A nanobody against a Eubacteriales helix-turn-helix domain-containing protein

Target, possibly one domain of the full protein: MSAKRCAGNEPVSSNILRIIQEKGYKQCAVAKKAGYSKAVFCNIVNDYRVIRPSDILRIADALGVAPDELLQLNNQGA

Starting nanobody: QVQLVESGGGVVQPGRSLRLSCAASGFTGIPIVAGWYRQAPGKQRELVASIFYSSGSTNYADSVKGRFTISRDNSKNTMYLQMNSLKPEDTAVYYCARGELSLGPDGGLRLYWGQGTQVTVSS

Predicted complex (target, then binder):
């Protein structure tokens, strides 16, 4: 099998990456603002670490968006 | 055993209506968001409509705005898609999807899918 990944971080992980790209942020700067190490945040957005409700709140705040923007269904779906 | 079961698909003439149902069973997490996707032959799956459980806030694809309405009945653990003024372009397999917050130490948001129901709009 492929490398182990967390089931079900979608749609949150893809929403995080999309918003970073849309706002022109750097991933490392967002990680620092949200209180994560670079490695932990990398694992979050690449589905190697489960995204918990507290993570959604911290990351949404760091991105300057409402938590609902991280929870929206999107065309990636999975 | 978690399960999402779609029903209500069929063959209809343009301009007619259908109501799709998505019954959820076996779920133990907290429902956060749900929606309907569709996939036409040779096309990518696309989001049609979504609804947040807490706020009731809805979102629709531009192609269905004003014609389709998503709703839910929490007492029956069932979500609906009312599809009015159907067009041939709406022909697709329709899938319900449900995002739940899983409880427990490894909990997170999980997205579950139904098996799909066929909608065919033809003259």
């Amino acid at each position: 099998m492929s490398a182990k990944r967390c089931a079900g971080n979608e749609p949150v992980s893809s929403n995080i990456l999309r918003i970073i790209q849309e706002k022109g942020y750097k991933q490392c700067a967002v990680a620092k603002k949200a209180g994560y190490s670079k490695a932990v945040f990398c694992n979050i957005v690449n589905d190697y670490r489960v995204i918990r409700p507290s993570d959604i709140l911290r990351i949404a705040d760091a991105l300057g968006v409402a938590p609902d923007e991280l929870l929206q269904l999107n065309n990636q779906g999975a | 055993q978690v399960q999402l079961v779609e029903s209500g698909g069929g063959v209809v003439q343009p301009g007619r209506s259908l109501r799709l149902s998505c019954a959820a069973s076996g779920f133990t997490g907290i429902p956060i968001v749900a929606g309907w996707y569709r996939q036409a032959p040779g096309k990518q799956r696309e989001l049609v409509a979504s609804i947040f459980y807490s706020s009731g806030s809805t979102n629709y694809a531009d192609s269905v705005k004003g014609r389709f309405t998503i709703s839910r009945d929490n007492s029956k653990n069932t979500m609906y898609l009312q599809m009015n003024s159907l067009k041939p372009e709406d022909t697709a397999v329709y899938y319900c999807a449900r995002g739940e917050l899983s409880l427990g130490p490894d909990g997170g948001l999980r997205l579950y899918w139904g098996q799909g129901t066929q909608v065919t709009v033809s003259s």

The target site combines helical residues, including Pro11, Pro53, Ile56, Asp68 and Leu71, with loops near both chain ends and around Ile51. Numbering is sequential along each chain, with no antibody scheme. All structures and binding outcomes here are computed predictions, not measurements. The starting nanobody has no reliable modelled pose, and every mutation below is in the nanobody.

Trial 1. If the starting design acquires Leu109→Phe, which way does predicted binding move?

Prediction: Upward. The binder now settles into a pose, with Phe109 in CDR3 resting against target Pro11, Val12 and Leu71. A broad aromatic ring plausibly covers this nonpolar patch better than leucine does. This becomes the best design so far.

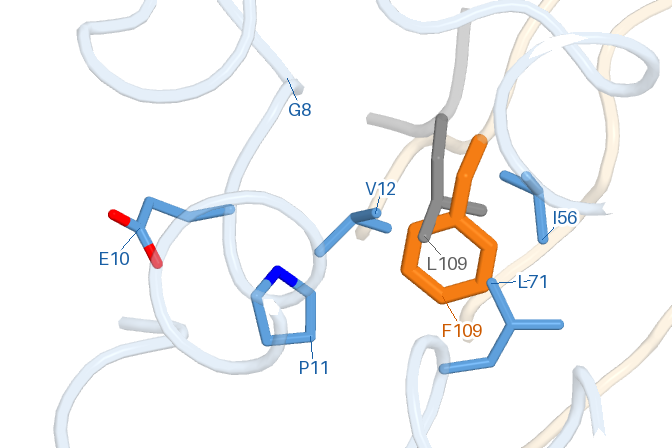
Leu109→Phe, with the old side chain gray, the new one orange and target residues, including Pro11, Val12 and Leu71, blue. Dashes in these pictures mark polar contacts in a single prediction; some don't hold up in repeat predictions, and the text doesn't count them.

Trial 2. Does Val33→Asn damage the modelled interface?

Prediction: No, binding likely holds. In CDR1, asparagine keeps valine's contact with target Leu73 and adds a hydrogen bond to the backbone of target Leu71. That bond may only repay the cost of stripping water from the amide. The mutation is not kept.

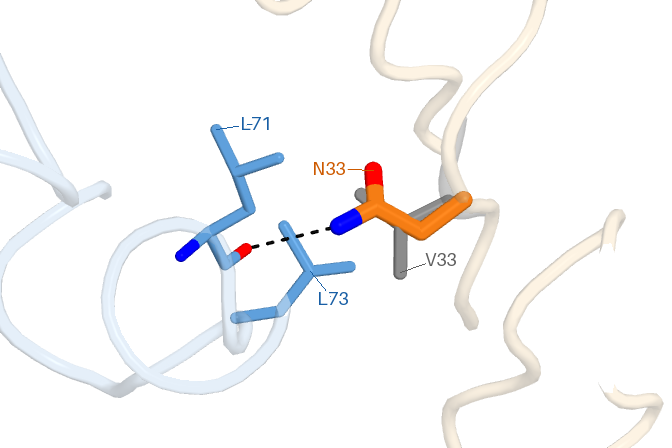
Val33→Asn beside target Leu71 and Leu73.

Trial 3. With Gly35→Phe and Phe109→Leu, would you expect a stronger or weaker binder?

Prediction: Much weaker. Gly35 in CDR1 only grazes target Leu73, and a ring there may not fit. Meanwhile, position 109 gives up its ring against target Pro11, Val12 and Leu71. No reliable pose remains, either mutation could contribute, and both are dropped.

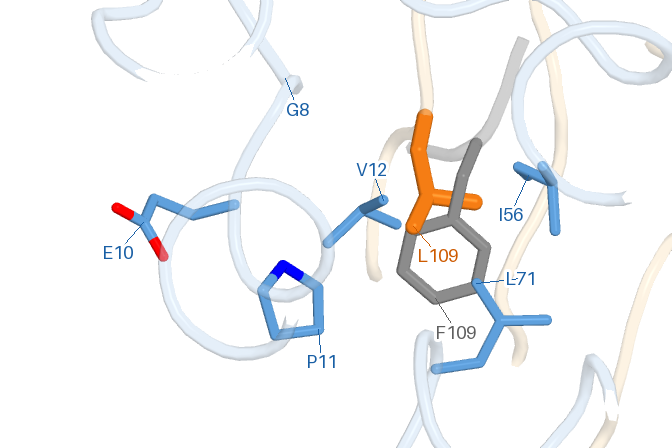
Phe109→Leu near target Pro11, Val12 and Leu71.

Trial 4. Is a variant with Gly35→Asn and Ser50→Asp expected to at least match the best design so far?

Prediction: No, it falls far short. Ser50 in CDR2 lies against target Leu73, which binder Gly35 also brushes, and the variant has no dependable pose. Larger polar or charged groups may suit this nonpolar neighbor poorly. Neither mutation is kept.

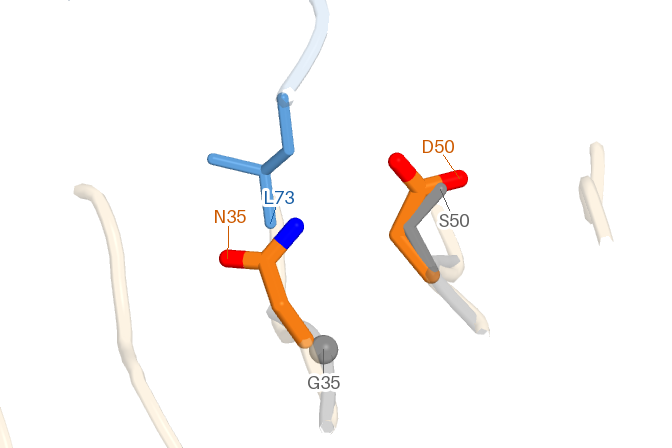
Gly35→Asn and Ser50→Asp near target Leu73, overlaid on the earlier design's pose.

Trial 5. Does a variant with Val33→Pro and Phe109→Leu outperform the best design so far in predicted binding?

Prediction: No, it underperforms. The pose that puts Val33 against target Leu73 and Phe109 on the nonpolar patch becomes uncertain. Proline could distort CDR1, although losing the ring may be explanation enough. Both are discarded.

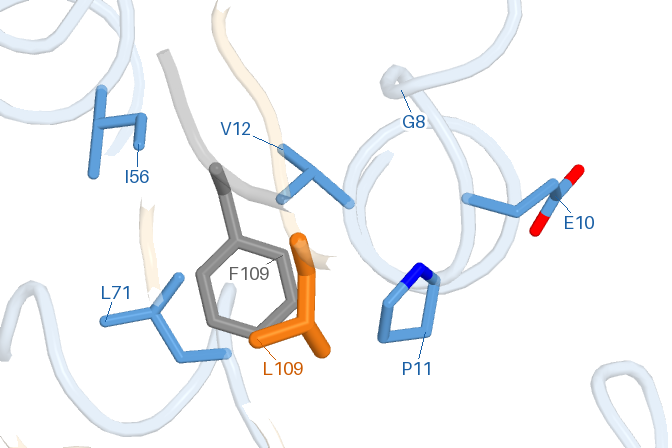
Phe109→Leu with target Pro11, Val12, Ile56 and Leu71.

Trial 6. If the best design so far acquires Phe52→Leu and Leu101→Asp, where does predicted binding go?

Prediction: Downward. Beforehand, Phe52 in CDR2 touches target Asp68, Leu71 and Gln72, while Leu101 in CDR3 meets target Pro53. Afterward, the binder cannot be placed with confidence. A carboxylate is probably a poor partner for proline's nonpolar ring, but the two effects cannot be separated. Neither is retained.

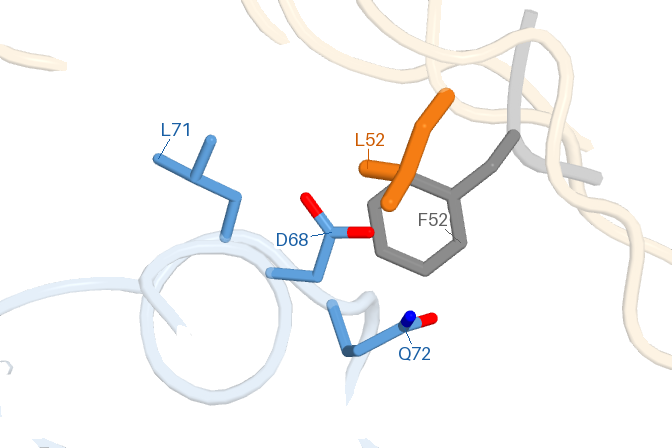
Phe52→Leu beside target Asp68, Leu71 and Gln72.

Trial 7. Do Gly35→Phe and Asp106→Tyr harm the modelled interface?

Prediction: Yes, binding likely suffers greatly. Asp106 in CDR3 only skims target Val50 and Arg52, as Gly35 does target Leu73. The pose is lost even with binder Phe109 present, which fits crowding at position 35 without clearing the tyrosine. The pair is dropped.

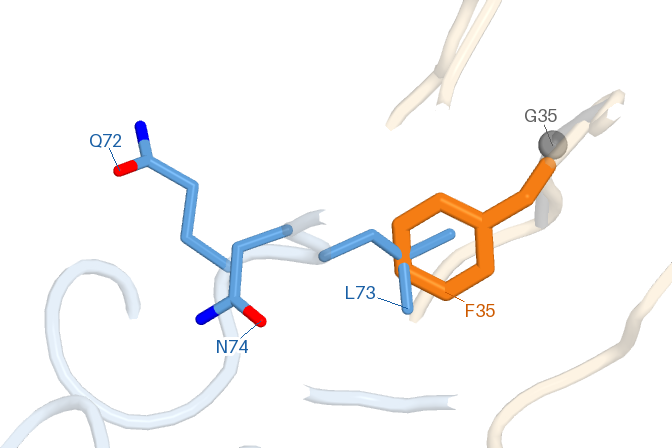
Gly35→Phe near target Gln72, Leu73 and Asn74, overlaid on the earlier design's pose.

Trial 8. Would Pro31→Leu make predicted binding stronger or weaker?

Prediction: Neither; it is comparable to before. Neither residue at this CDR1 position touches the target consistently, so leucine presumably has nothing to bury its surface against. Proline stays.

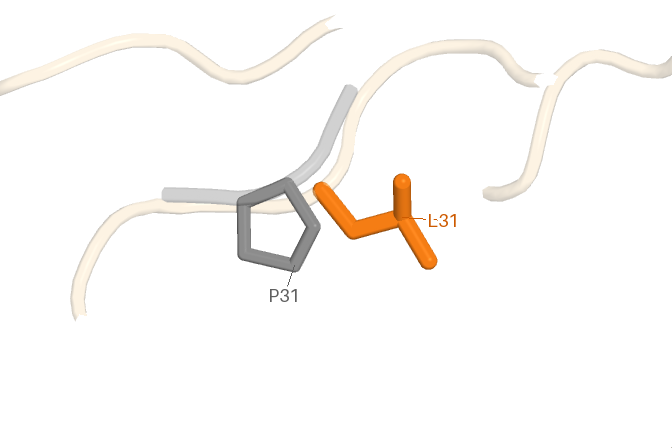
Pro31→Leu, with no target residue near enough to draw.

Trial 9. Taking the best design so far as the bar, is a variant with Gly35→Tyr and Phe109→Tyr expected to clear it?

Prediction: No, it misses widely. No convincing pose survives. Tyr35 may crowd target Leu73, while Tyr109 brings a hydroxyl to where phenylalanine meets the target's nonpolar Pro11, Val12 and Leu71. Either could be costly, and neither is kept.

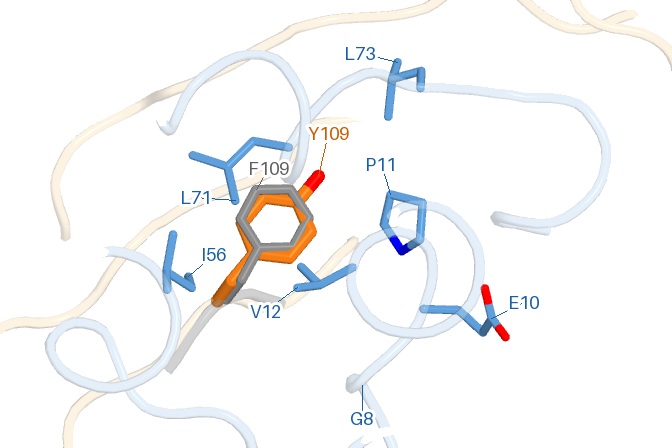
Phe109→Tyr near target Pro11, Val12 and Leu71, overlaid on the earlier design's pose.

Trial 10. Do Gly35→Tyr and Pro105→Gln beat the best design so far in predicted binding?

Prediction: No, the variant does far worse. Pro105 in CDR3 has only a glancing contact with target Arg52, yet the pose becomes unreliable. Bulk at position 35 is again a suspect, though the proline may also shape its loop. Both are discarded.

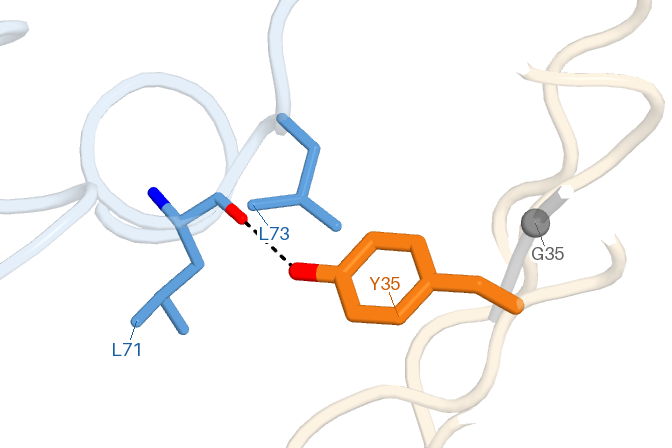
Gly35→Tyr beside target Leu71 and Leu73.

Trial 11. Suppose the best design so far gains Ser50→Glu. Which way does predicted binding move?

Prediction: Sharply downward. Serine sits against target Leu73, and glutamate alone is enough to leave the binder without a settled pose. Its length, its charge or both probably conflict with that hydrophobic contact. Serine stays.

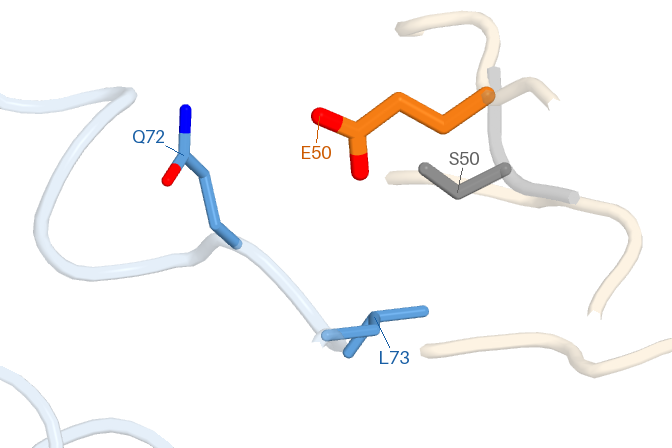
Ser50→Glu beside target Gln72 and Leu73.

Trial 12. Do Phe52→Met and Gly99→Leu damage the modelled interface?

Prediction: No, binding likely benefits greatly. Gly99 in CDR3 has no lasting contact, whereas Leu99 reaches target Pro11 and Leu71. Met52 keeps phenylalanine's contact with target Asp68 but not with Leu71 or Gln72. Binder Phe109 leaves target Pro11 and Val12 for Ile51 and Arg52, forming a backbone-to-backbone hydrogen bond with Ile51. Leucine may take over part of the patch and let the ring extend the interface, though neither mutation is tested alone. Both are carried forward.

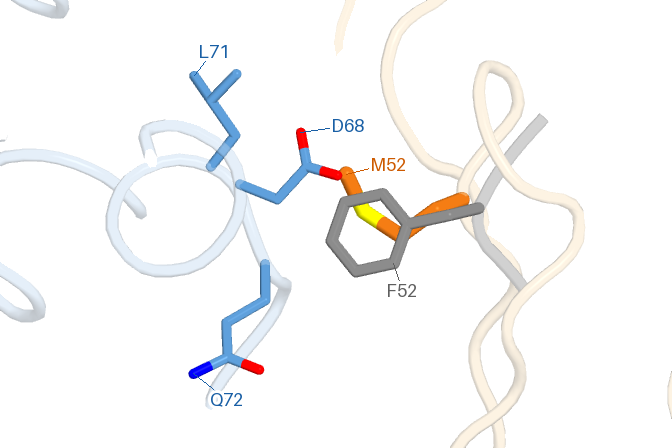
Phe52→Met beside target Asp68, Leu71 and Gln72.

Trial 13. Would you expect Leu99→Phe with Phe109→Asn to bind more strongly or more weakly?

Prediction: Much more weakly. Phe99 touches target Glu10, Pro11 and Val12 but gives up Leu71. Asn109 hydrogen-bonds to the backbone of target Ile51, yet loses the ring's packing against Ile51, Arg52, Pro53, Ile56 and Leu71. Binder Leu101 gains contact with target Ile56, apparently too little compensation. Neither mutation is kept.

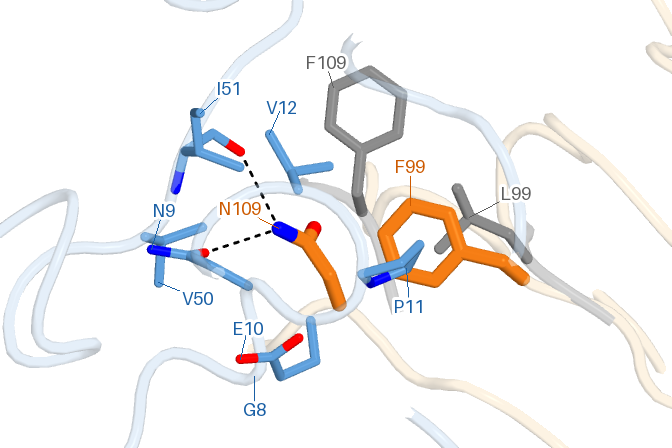
Leu99→Phe and Phe109→Asn near target Glu10, Pro11, Val12 and Ile51.

Trial 14. Is the Leu101→Ile variant expected to be at least as good as the best design so far?

Prediction: No, it falls short. Both isomers touch target Pro53, but binder Phe109 loses its backbone bond to target Ile51 and its contact with Arg52, while regaining target Val12. Branching closer to the backbone may shift CDR3. Leucine stays.

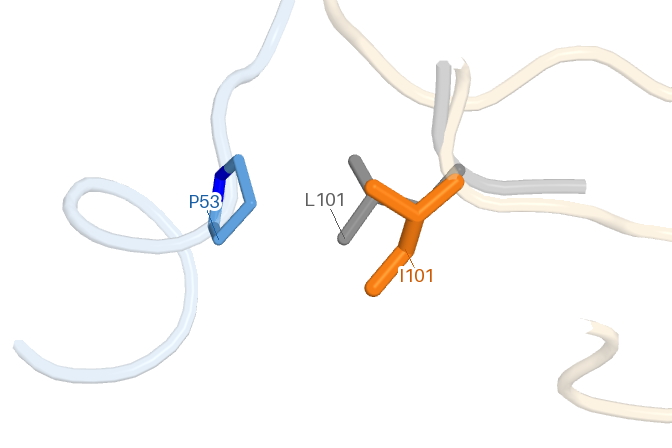
Leu101→Ile beside target Pro53.

Trial 15. Does a variant with Val33→Asn and Arg110→Tyr outperform the best design so far in predicted binding?

Prediction: Yes, it does. Asn33 again bonds to the backbone of target Leu71 and keeps contact with Leu73. Arg110 in CDR3 has no stable partner, whereas Tyr110 lies against target Arg5 and Val50, where a neutral ring plausibly suits better than another positive charge. In the binder's framework, Val2 gains a backbone bond to target Ala3, Leu4 touches that alanine, and Gln3 meets target Met1. Trial 2 hints that tyrosine matters more, but it tests asparagine in a different background. Both are carried forward.

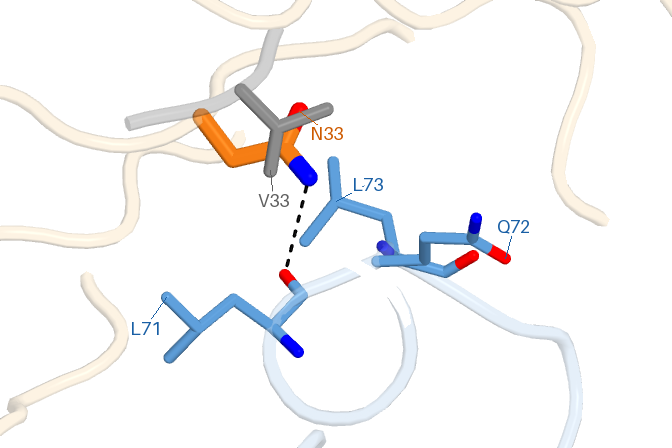
Val33→Asn beside target Leu71, Gln72 and Leu73.

Trial 16. If Leu111→Gln and Tyr112→Glu are introduced, which way does predicted binding move?

Prediction: Steeply downward. In CDR3, Leu111 pairs backbones with target Cys6 and rests against Cys6 and Glu10, while Tyr112 covers target Ala3 and Arg5. Gln111 only brushes the target, Glu112 has no consistent contact, and binder residues 2 to 4 lose their contacts with target Met1 and Ala3. The original side chains probably help hold the target's N-terminal stretch in place, and both stay.

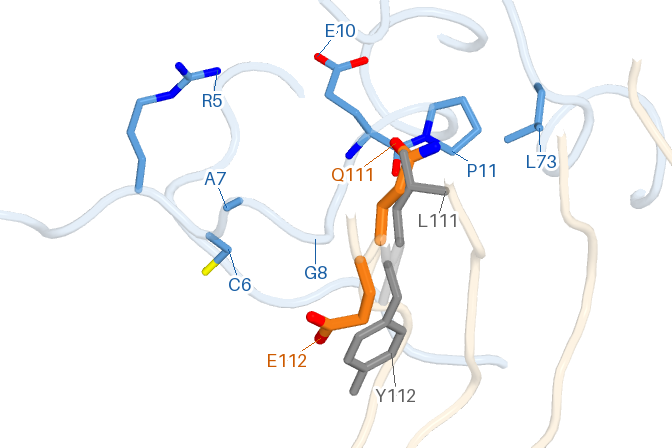
Leu111→Gln and Tyr112→Glu near target Arg5, Cys6, Glu10 and Pro11.

Trial 17. Does Phe109→Leu hurt the modelled interface of the best design so far?

Prediction: Yes, binding likely suffers. Leucine still reaches target Ile56 and Leu71, but loses the packing against Ile51, Arg52 and Pro53 and the backbone bond to Ile51. The smaller side chain seems unable to span this surface. Phenylalanine stays.

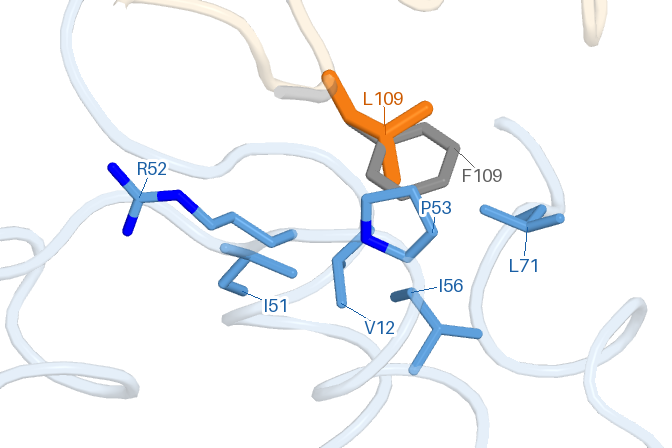
Phe109→Leu near target Ile51, Arg52, Pro53, Ile56 and Leu71.

The best design overall comes from trial 15 and carries Val33→Asn, Phe52→Met, Gly99→Leu, Leu109→Phe and Arg110→Tyr. It is predicted to bind far better than the start, with moderate confidence in its modelled interface.

Final nanobody: QVQLVESGGGVVQPGRSLRLSCAASGFTGIPINAGWYRQAPGKQRELVASIMYSSGSTNYADSVKGRFTISRDNSKNTMYLQMNSLKPEDTAVYYCARLELSLGPDGGFYLYWGQGTQVTVSS

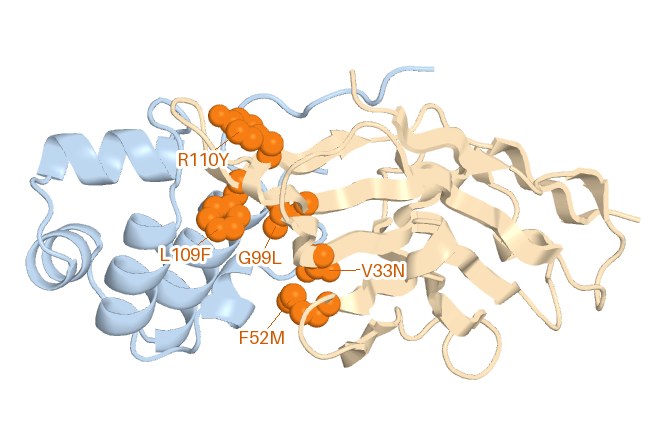
The final complex, with the target pale blue, the binder pale orange and side chains that differ from the start as orange spheres.

Against this target, the predictions favor a hydrophobic CDR3 face: Phe109 spanning target Ile51, Pro53, Ile56 and Leu71, Leu99 against target Pro11 and Leu71, and Leu101 against target Pro53. Single mutations support the choices at 109 and 101. Evidence from paired mutations favors Leu99 together with Met52, which meets target Asp68, and Asn33, which bonds to the target backbone, together with Tyr110. It also favors keeping Leu111 and Tyr112 along the target's N-terminal stretch.

Near target Leu73, the predictions favor the binder's small Gly35 and Ser50, although position 35 is never changed alone. They argue against larger side chains at 35, acidic ones at 50, smaller ones at 109, isoleucine at 101, and polar or charged replacements for the pair at 111 and 112.